Researcher: What is the target, and where does the binder sit?

Modeller: It is a bacterial KaiB domain-containing protein. The site consists largely of loops and short helical stretches, with both polar groups and aromatic side chains.

Researcher: The target sequence is: MNARAPTIPGKKVPAGADTGIRLRLYVTGATSLSLRAMANIKSICVDYLHDLNPDLQIIDLYRDPSSARAKQIFAAPTLIKEFPLPSCRIIGDLSKKDRVLRSLGLPPPSPLTS

The starting minibinder, 74 residues long, is: SEEEMERFLEGYIEYQKYVIDNIPPEAFDAALEHIKEDREHFKERGKDKALLKKGEKVFNKYLKKIEELKKAAQ

Predicted structure:
């Protein structure tokens, strides 16, 4: 399965959703904290962001240290929303989903899930 | 596995060398918290006592270096 689509020419999106939410999760290897952050942001994308056409990429800083300089990553895991503006970053395992959604500039989930 | 944990430490050292050479003052506290979290998780997951000691030395070295940078910048 070639579903890791960082540089693959993507499907064109004919539905008129030209702008999506661009997310980058910076991790340092497969530590428990990094794996929890990965699971949590993937769950958030499925449960809350699927209508926003999320573009999620996971970057491992110990394999690509130059990304740390480019994005000023001095702690991991760190989630960055690059688009839409304003950008933001969230440090940690992303377990408090209501806080993550608010930081992304999104409405909170229903009261039953907050 | 032992080899994965050794490779993790090698990549970690390279990343942290980059961090201490370039970290701005506003990021000191977040970086310190990150290293402390990694140290705890490495200790909980390691099975080889020699590798755990090697890792602990690595984490403590970089904690000390960032703490020294923070103190110097006050």

How do they meet?

Modeller: The binder's first helix lies along target Tyr62, Pro65 and Phe74, and its second reaches target Thr28, Leu33 and Ala76. All structures and binding outcomes here are computed, not measured. Each mutant is compared with the template, meaning the best design so far.

Researcher: What does His34 to Ser do in the binder's second helix?

Modeller: His34 packs against target Thr28 and Ala76, hydrogen bonding to Thr28 and the Ala76 backbone. Predicted binding is about the same, so the template stays. The mutant's pose is uncertain, leaving the serine's contacts unknown.

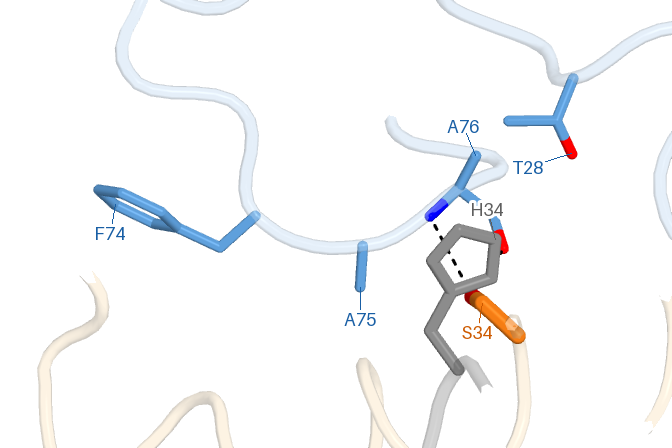
His34 to Ser, with the old side chain gray, the new one orange, and target Thr28, Phe74, Ala75 and Ala76 blue. These views use one predicted model apiece and draw its polar contacts as dashes; the discussion ignores those that don't recur across predictions.

Researcher: And Glu14 to Arg, in the first helix?

Modeller: Glu14 rests on target Pro65. The mutation is computed to be roughly neutral and is not kept. Arginine hydrogen bonds to the backbone of target Tyr62 instead, perhaps an even trade.

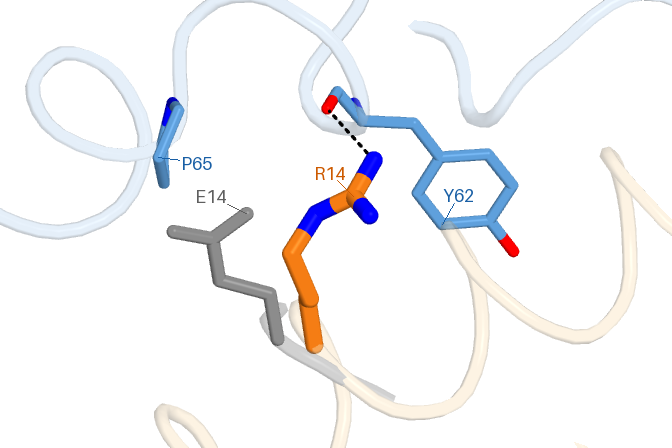
Glu14 to Arg, beside target Tyr62 and Pro65.

Researcher: What about Val19 to Glu in that helix?

Modeller: Val19 lies against target Phe74. This mutant is predicted to bind more weakly. It has no reliable pose, but a carboxylate would probably be a poor partner for a nonpolar ring.

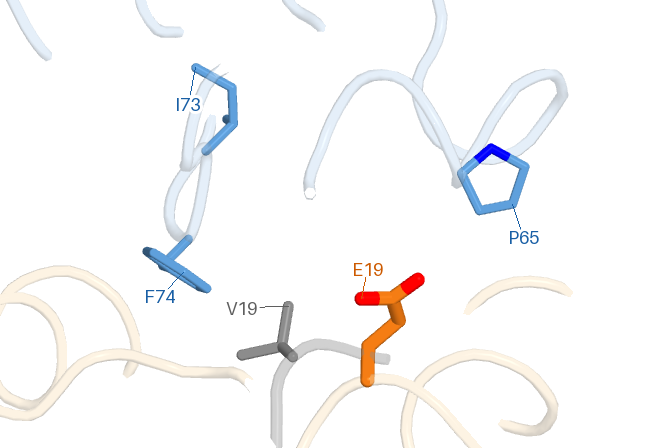
Val19 to Glu, laid onto the template's pose, with target Pro65, Ile73 and Phe74.

Researcher: Back at binder position 34, how does His34 to Asn fare?

Modeller: It replaces the ring that bridges target Thr28 and Ala76. Predicted binding is essentially unchanged, and histidine stays. Asparagine keeps the Ala76 packing and backbone hydrogen bond but loses Thr28. Together with serine, it suggests the ring is dispensable in this template.

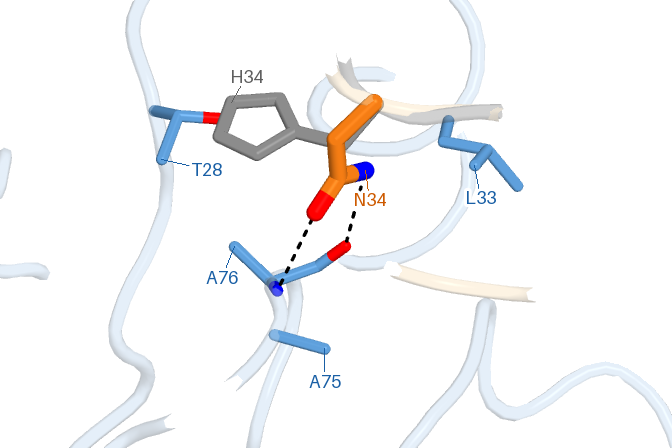
His34 to Asn, with the template laid onto the new pose, near target Thr28, Leu33, Ala75 and Ala76.

Researcher: What about His41 to Met, further along the second helix?

Modeller: His41 has no consistent contact with the target. The mutation is computed to be unfavorable. The mutant cannot be placed with confidence, and the contacts do not explain the loss.

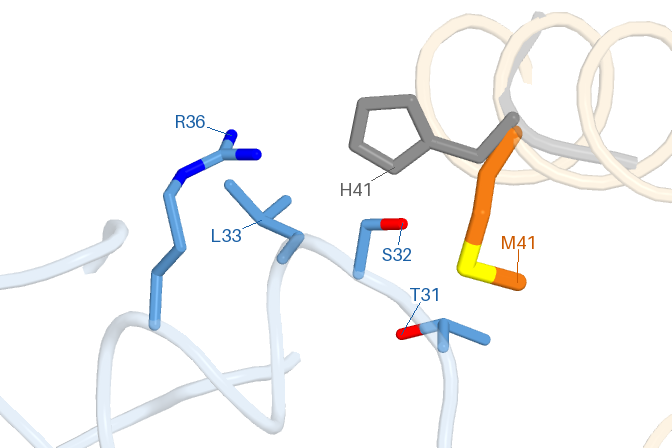
His41 to Met, laid onto the template's pose, with target Thr31, Ser32, Leu33 and Arg36.

Researcher: And Asp38 to Phe, a turn earlier?

Modeller: Asp38 only grazes target Thr28 and Thr31. The mutant is predicted to bind worse. Its pose is unresolved, though a bulky ring may fit poorly among these small polar residues.

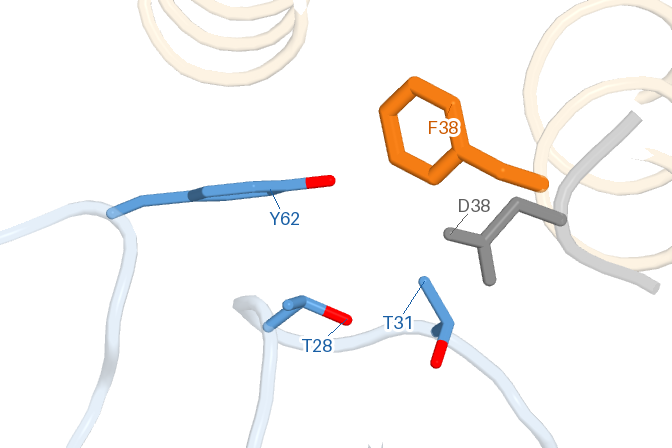
Asp38 to Phe, near target Thr28, Thr31 and Tyr62.

Researcher: What does Tyr12 to Phe do in the first helix?

Modeller: Tyr12 makes only glancing contact with target Tyr62. The mutant is predicted to bind far more tightly and becomes the template. Phe12 packs against Tyr62. Removing the hydroxyl probably lets the ring settle in without burying a polar group that would rather face water.

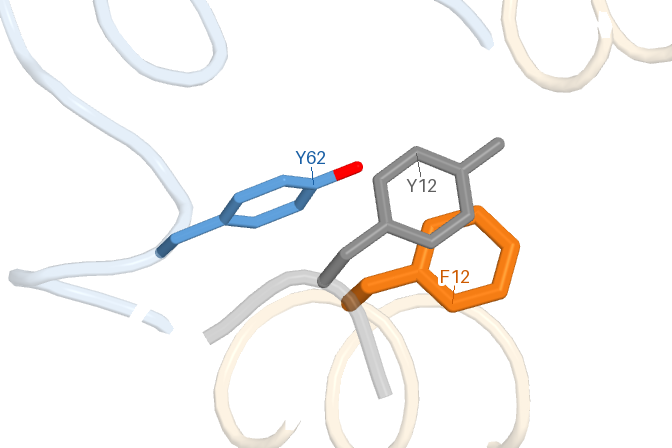
Tyr12 to Phe, beside target Tyr62.

Researcher: What about Gly11 to Ala with Tyr15 to His, in the same helix?

Modeller: Gly11 scarcely reaches target Tyr62. Tyr15 contacts target Leu61, Tyr62, Ala68, Ile73 and Phe74, and hydrogen bonds to the backbone from Ile73 to Ala75. Predicted binding is stronger, and both mutations enter the template. Ala11 packs against Tyr62, while His15 keeps Leu61, Tyr62, Phe74 and the Ile73 bond. Binder His34 loses its bond to target Thr28. Alanine may add packing and steady the helix, but neither mutation can be credited alone.

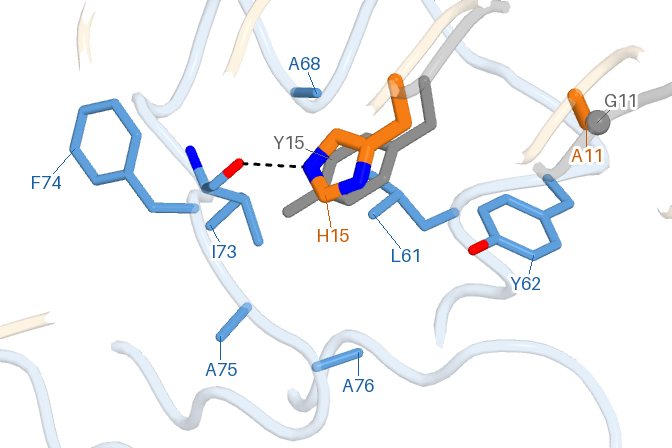
Gly11 to Ala and Tyr15 to His, with target Leu61, Tyr62, Ala68 and Ile73 through Ala76.

Researcher: And His15 to Ser from there?

Modeller: His15 touches target Leu61, Tyr62 and Phe74 and bonds to the Ile73 backbone. With serine, predicted binding is weaker. It only brushes target Tyr62, Pro65 and Ala68, and neighboring contacts shift, with binder Tyr18 and Asn22 leaving target Phe74. Serine is probably too short to span this space.

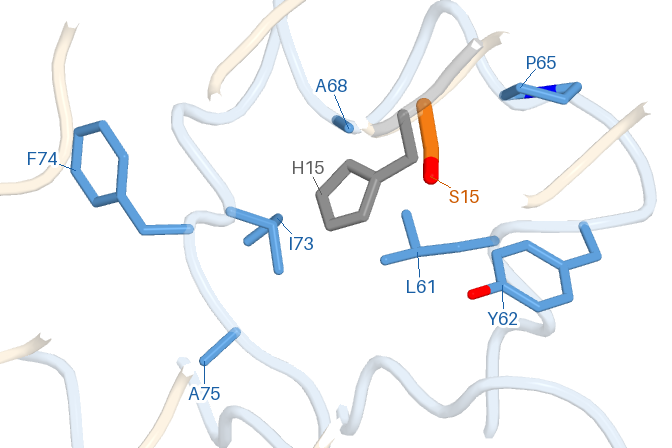
His15 to Ser, among target Leu61, Tyr62, Pro65, Ala68, Ile73 and Phe74.

Researcher: How does Asp38 to Glu fare?

Modeller: In this template, Asp38 hydrogen bonds to target Thr28 and Tyr62 and packs against the latter. The mutation is computed to be strongly unfavorable. Glutamate keeps those contacts, but binder His15 loses target Leu61 and Tyr62, and binder His34 loses target Thr28. Accommodating the extra methylene may push the surfaces apart.

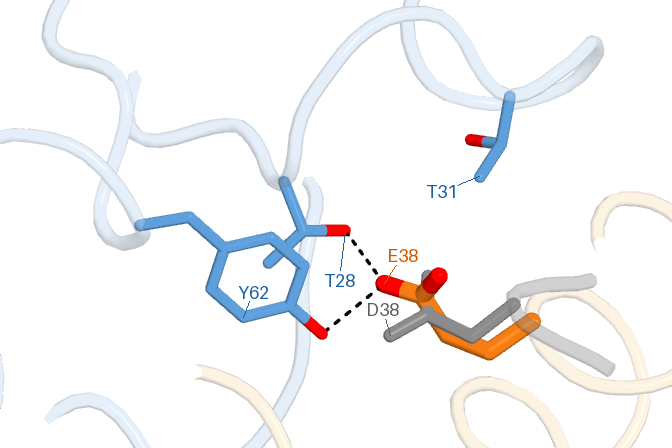
Asp38 to Glu, with target Thr28, Thr31 and Tyr62.

Researcher: What about Phe12 to Ile with His41 to Arg?

Modeller: Phe12 sits against target Tyr62, and His41 now touches target Thr31. This mutant is predicted to bind much worse. Ile12 still meets Tyr62, Arg41 reaches target Ala30 and Thr31, and binder His34 and Glu37 gain contacts. However, binder His15 loses target Leu61 and Tyr62, and binder Tyr18 loses target Ala68. The first helix's losses may outweigh the second's gains, though either mutation could be responsible.

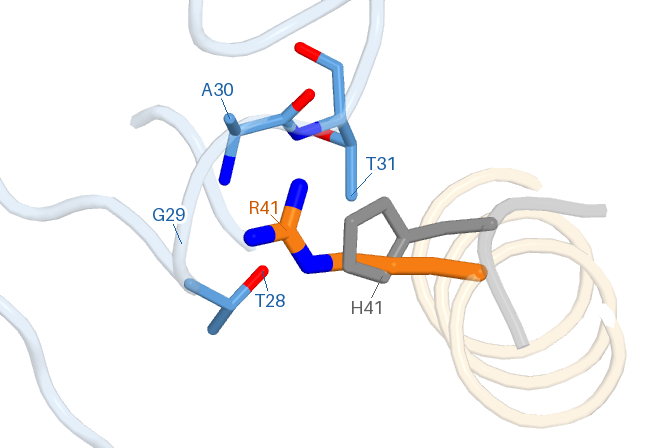
His41 to Arg, beside target Thr28, Gly29, Ala30 and Thr31.

Researcher: And Ala11 to Pro with His41 to Gln?

Modeller: Ala11 contacts target Tyr62, and His41 target Thr31. Predicted binding is far weaker. Pro11 meets target Pro65 instead, while Gln41 keeps Thr31. Despite some gains elsewhere, binder His15 again loses target Leu61 and Tyr62. Proline lacks the backbone hydrogen a helix uses and may distort this one, but its effect is not isolated.

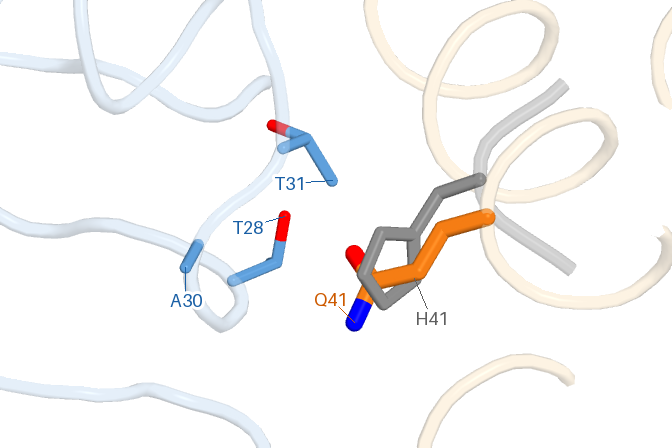
His41 to Gln, near target Thr28, Ala30 and Thr31.

Researcher: What about Phe8 to Leu in the first helix, with Ile23 to Phe in the following loop?

Modeller: Phe8 leans on target Tyr62, and Ile23 on target Phe74. The double mutant is predicted to bind much more weakly. Leu8 retains Tyr62, but Phe23 finds no lasting contact, and binder His15 and Tyr18 lose packing. Altered shapes at both target rings may unseat the helix, although the two effects cannot be separated.

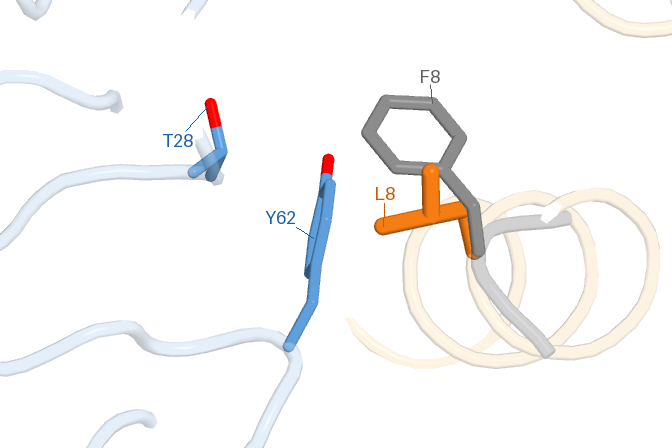
Phe8 to Leu, with target Thr28 and Tyr62.

Researcher: What does Asp38 to Met do?

Modeller: It replaces the carboxylate bonded to target Thr28 and Tyr62. The change is computed to be unfavorable. Methionine touches target Thr31 instead, and binder Phe12, His15 and His34 each lose a contact with Tyr62. Since phenylalanine and glutamate also fall short, the position probably needs both aspartate's short reach and its polarity.

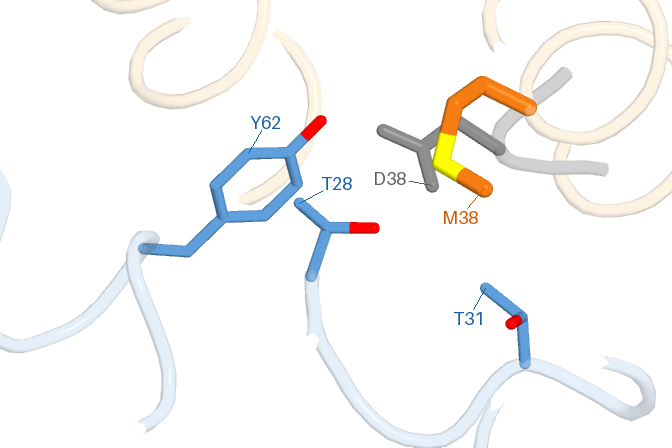
Asp38 to Met, near target Thr28, Thr31 and Tyr62.

Researcher: And Glu37 to Asp, next door?

Modeller: Glu37 rests against target Leu33. The mutant is predicted to bind better and becomes the template. Asp37 packs along target Thr31, Ser32 and Leu33, hydrogen bonding to Thr31 and the backbone of the other two, while binder Tyr18 loses target Ala68. The shorter side chain seems to place its carboxylate at the start of a target helix, where backbone amides are free to donate hydrogen bonds.

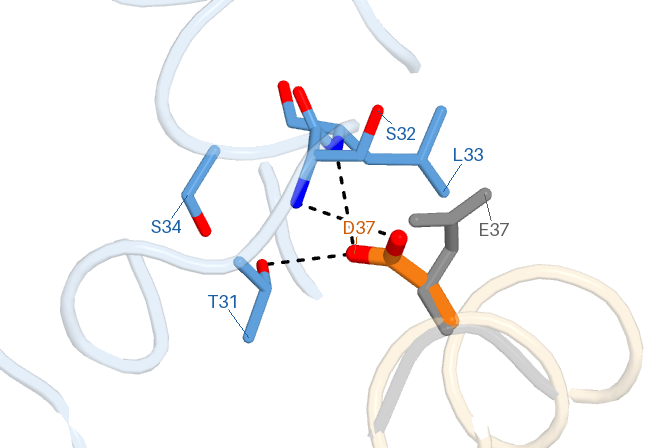
Glu37 to Asp, with target Thr31, Ser32, Leu33 and Ser34.

Researcher: How does Ala31 to Tyr fare in the binder's second helix?

Modeller: Ala31 lightly brushes target Phe74 and Ala75. Predicted binding hardly moves, so alanine stays. Tyrosine packs against both, but binder His34 and Asp37 lose some packing, and binder His15 shifts its backbone bond from target Ile73 to Phe74. The gains and losses may cancel.

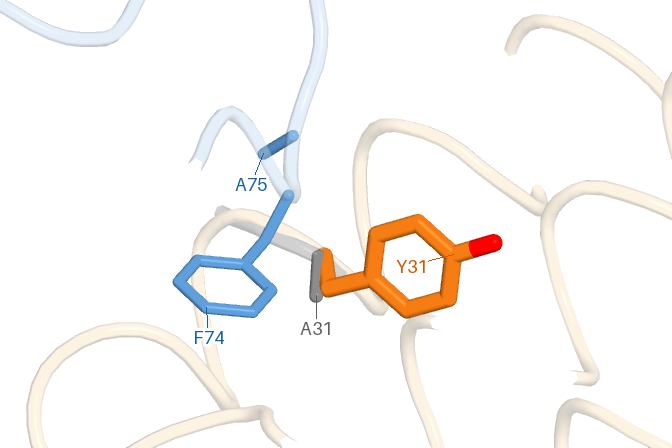
Ala31 to Tyr, beside target Phe74 and Ala75.

Researcher: What about Pro24 to Ala, in the binder's loop?

Modeller: Pro24 lies against target Phe74. The mutation is computed to be about neutral and is not carried forward. Alanine hardly reaches the ring, and binder His15 loses its bond to target Ile73, while binder Glu14 gains a backbone hydrogen bond with target Arg69. The proline's contact may be peripheral.

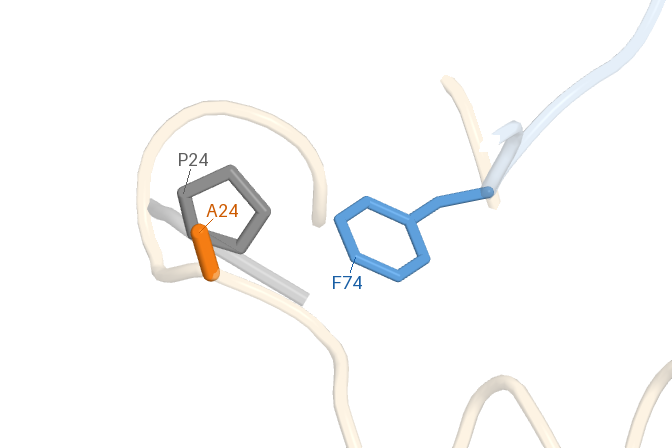
Pro24 to Ala, near target Phe74.

Researcher: And Ile23 to Val, beside it?

Modeller: Ile23 also touches target Phe74. The mutant is predicted to bind about as well, and the template stays. Valine keeps the contact, so isoleucine's extra carbon appears to add little.

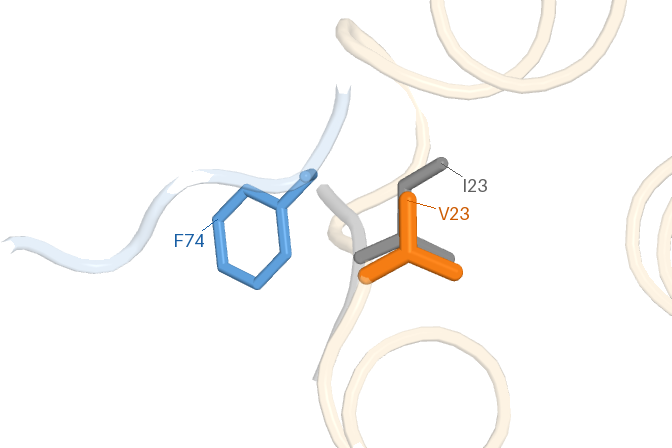
Ile23 to Val, beside target Phe74.

Researcher: Which design comes out best overall?

Modeller: The one carrying Gly11 to Ala, Tyr12 to Phe, Tyr15 to His and Glu37 to Asp. It is predicted to bind far more tightly than the start, with a confidently modelled interface. Its sequence is: SEEEMERFLEAFIEHQKYVIDNIPPEAFDAALEHIKDDREHFKERGKDKALLKKGEKVFNKYLKKIEELKKAAQ

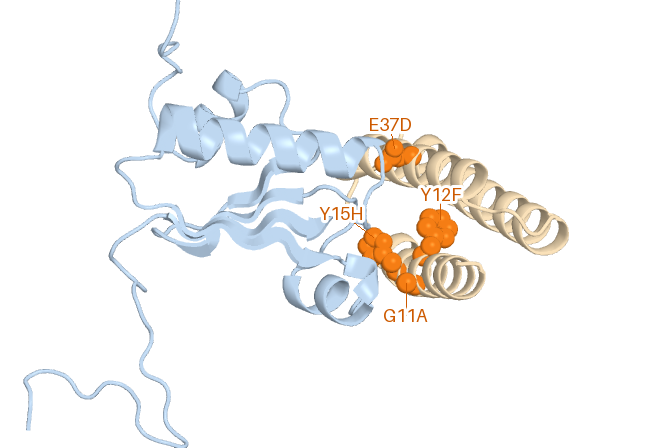
The final complex, with the target pale blue, the binder pale orange, and side chains that differ from the start as orange spheres.

Researcher: So what does this target want from a binder?

Modeller: The predictions favor nonpolar packing around two target rings. Binder Phe8, Ala11 and Phe12 meet target Tyr62, with phenylalanine much preferred to tyrosine at 12. Binder Tyr18, Val19, Asn22, Ile23 and Pro24 surround target Phe74. Between these patches, binder position 15 seems to need a side chain like histidine, large enough to pack and able to hydrogen bond to the target backbone.

On the second helix, they favor short carboxylates: Asp37 facing target Thr31 to Leu33, and Asp38 bridging target Thr28 and Tyr62. Binder positions 14, 24, 31 and 34 tolerate the substitutions tried, and 23 accepts valine.

In the binder, the predictions argue against glutamate at 19, serine at 15, methionine at 41 and larger side chains at 38, even with the same charge. Proline at 11 is suspect, though seen only in a pair. Above all, they disfavor changes that keep a local contact while loosening the first helix's packing against target Leu61 and Tyr62.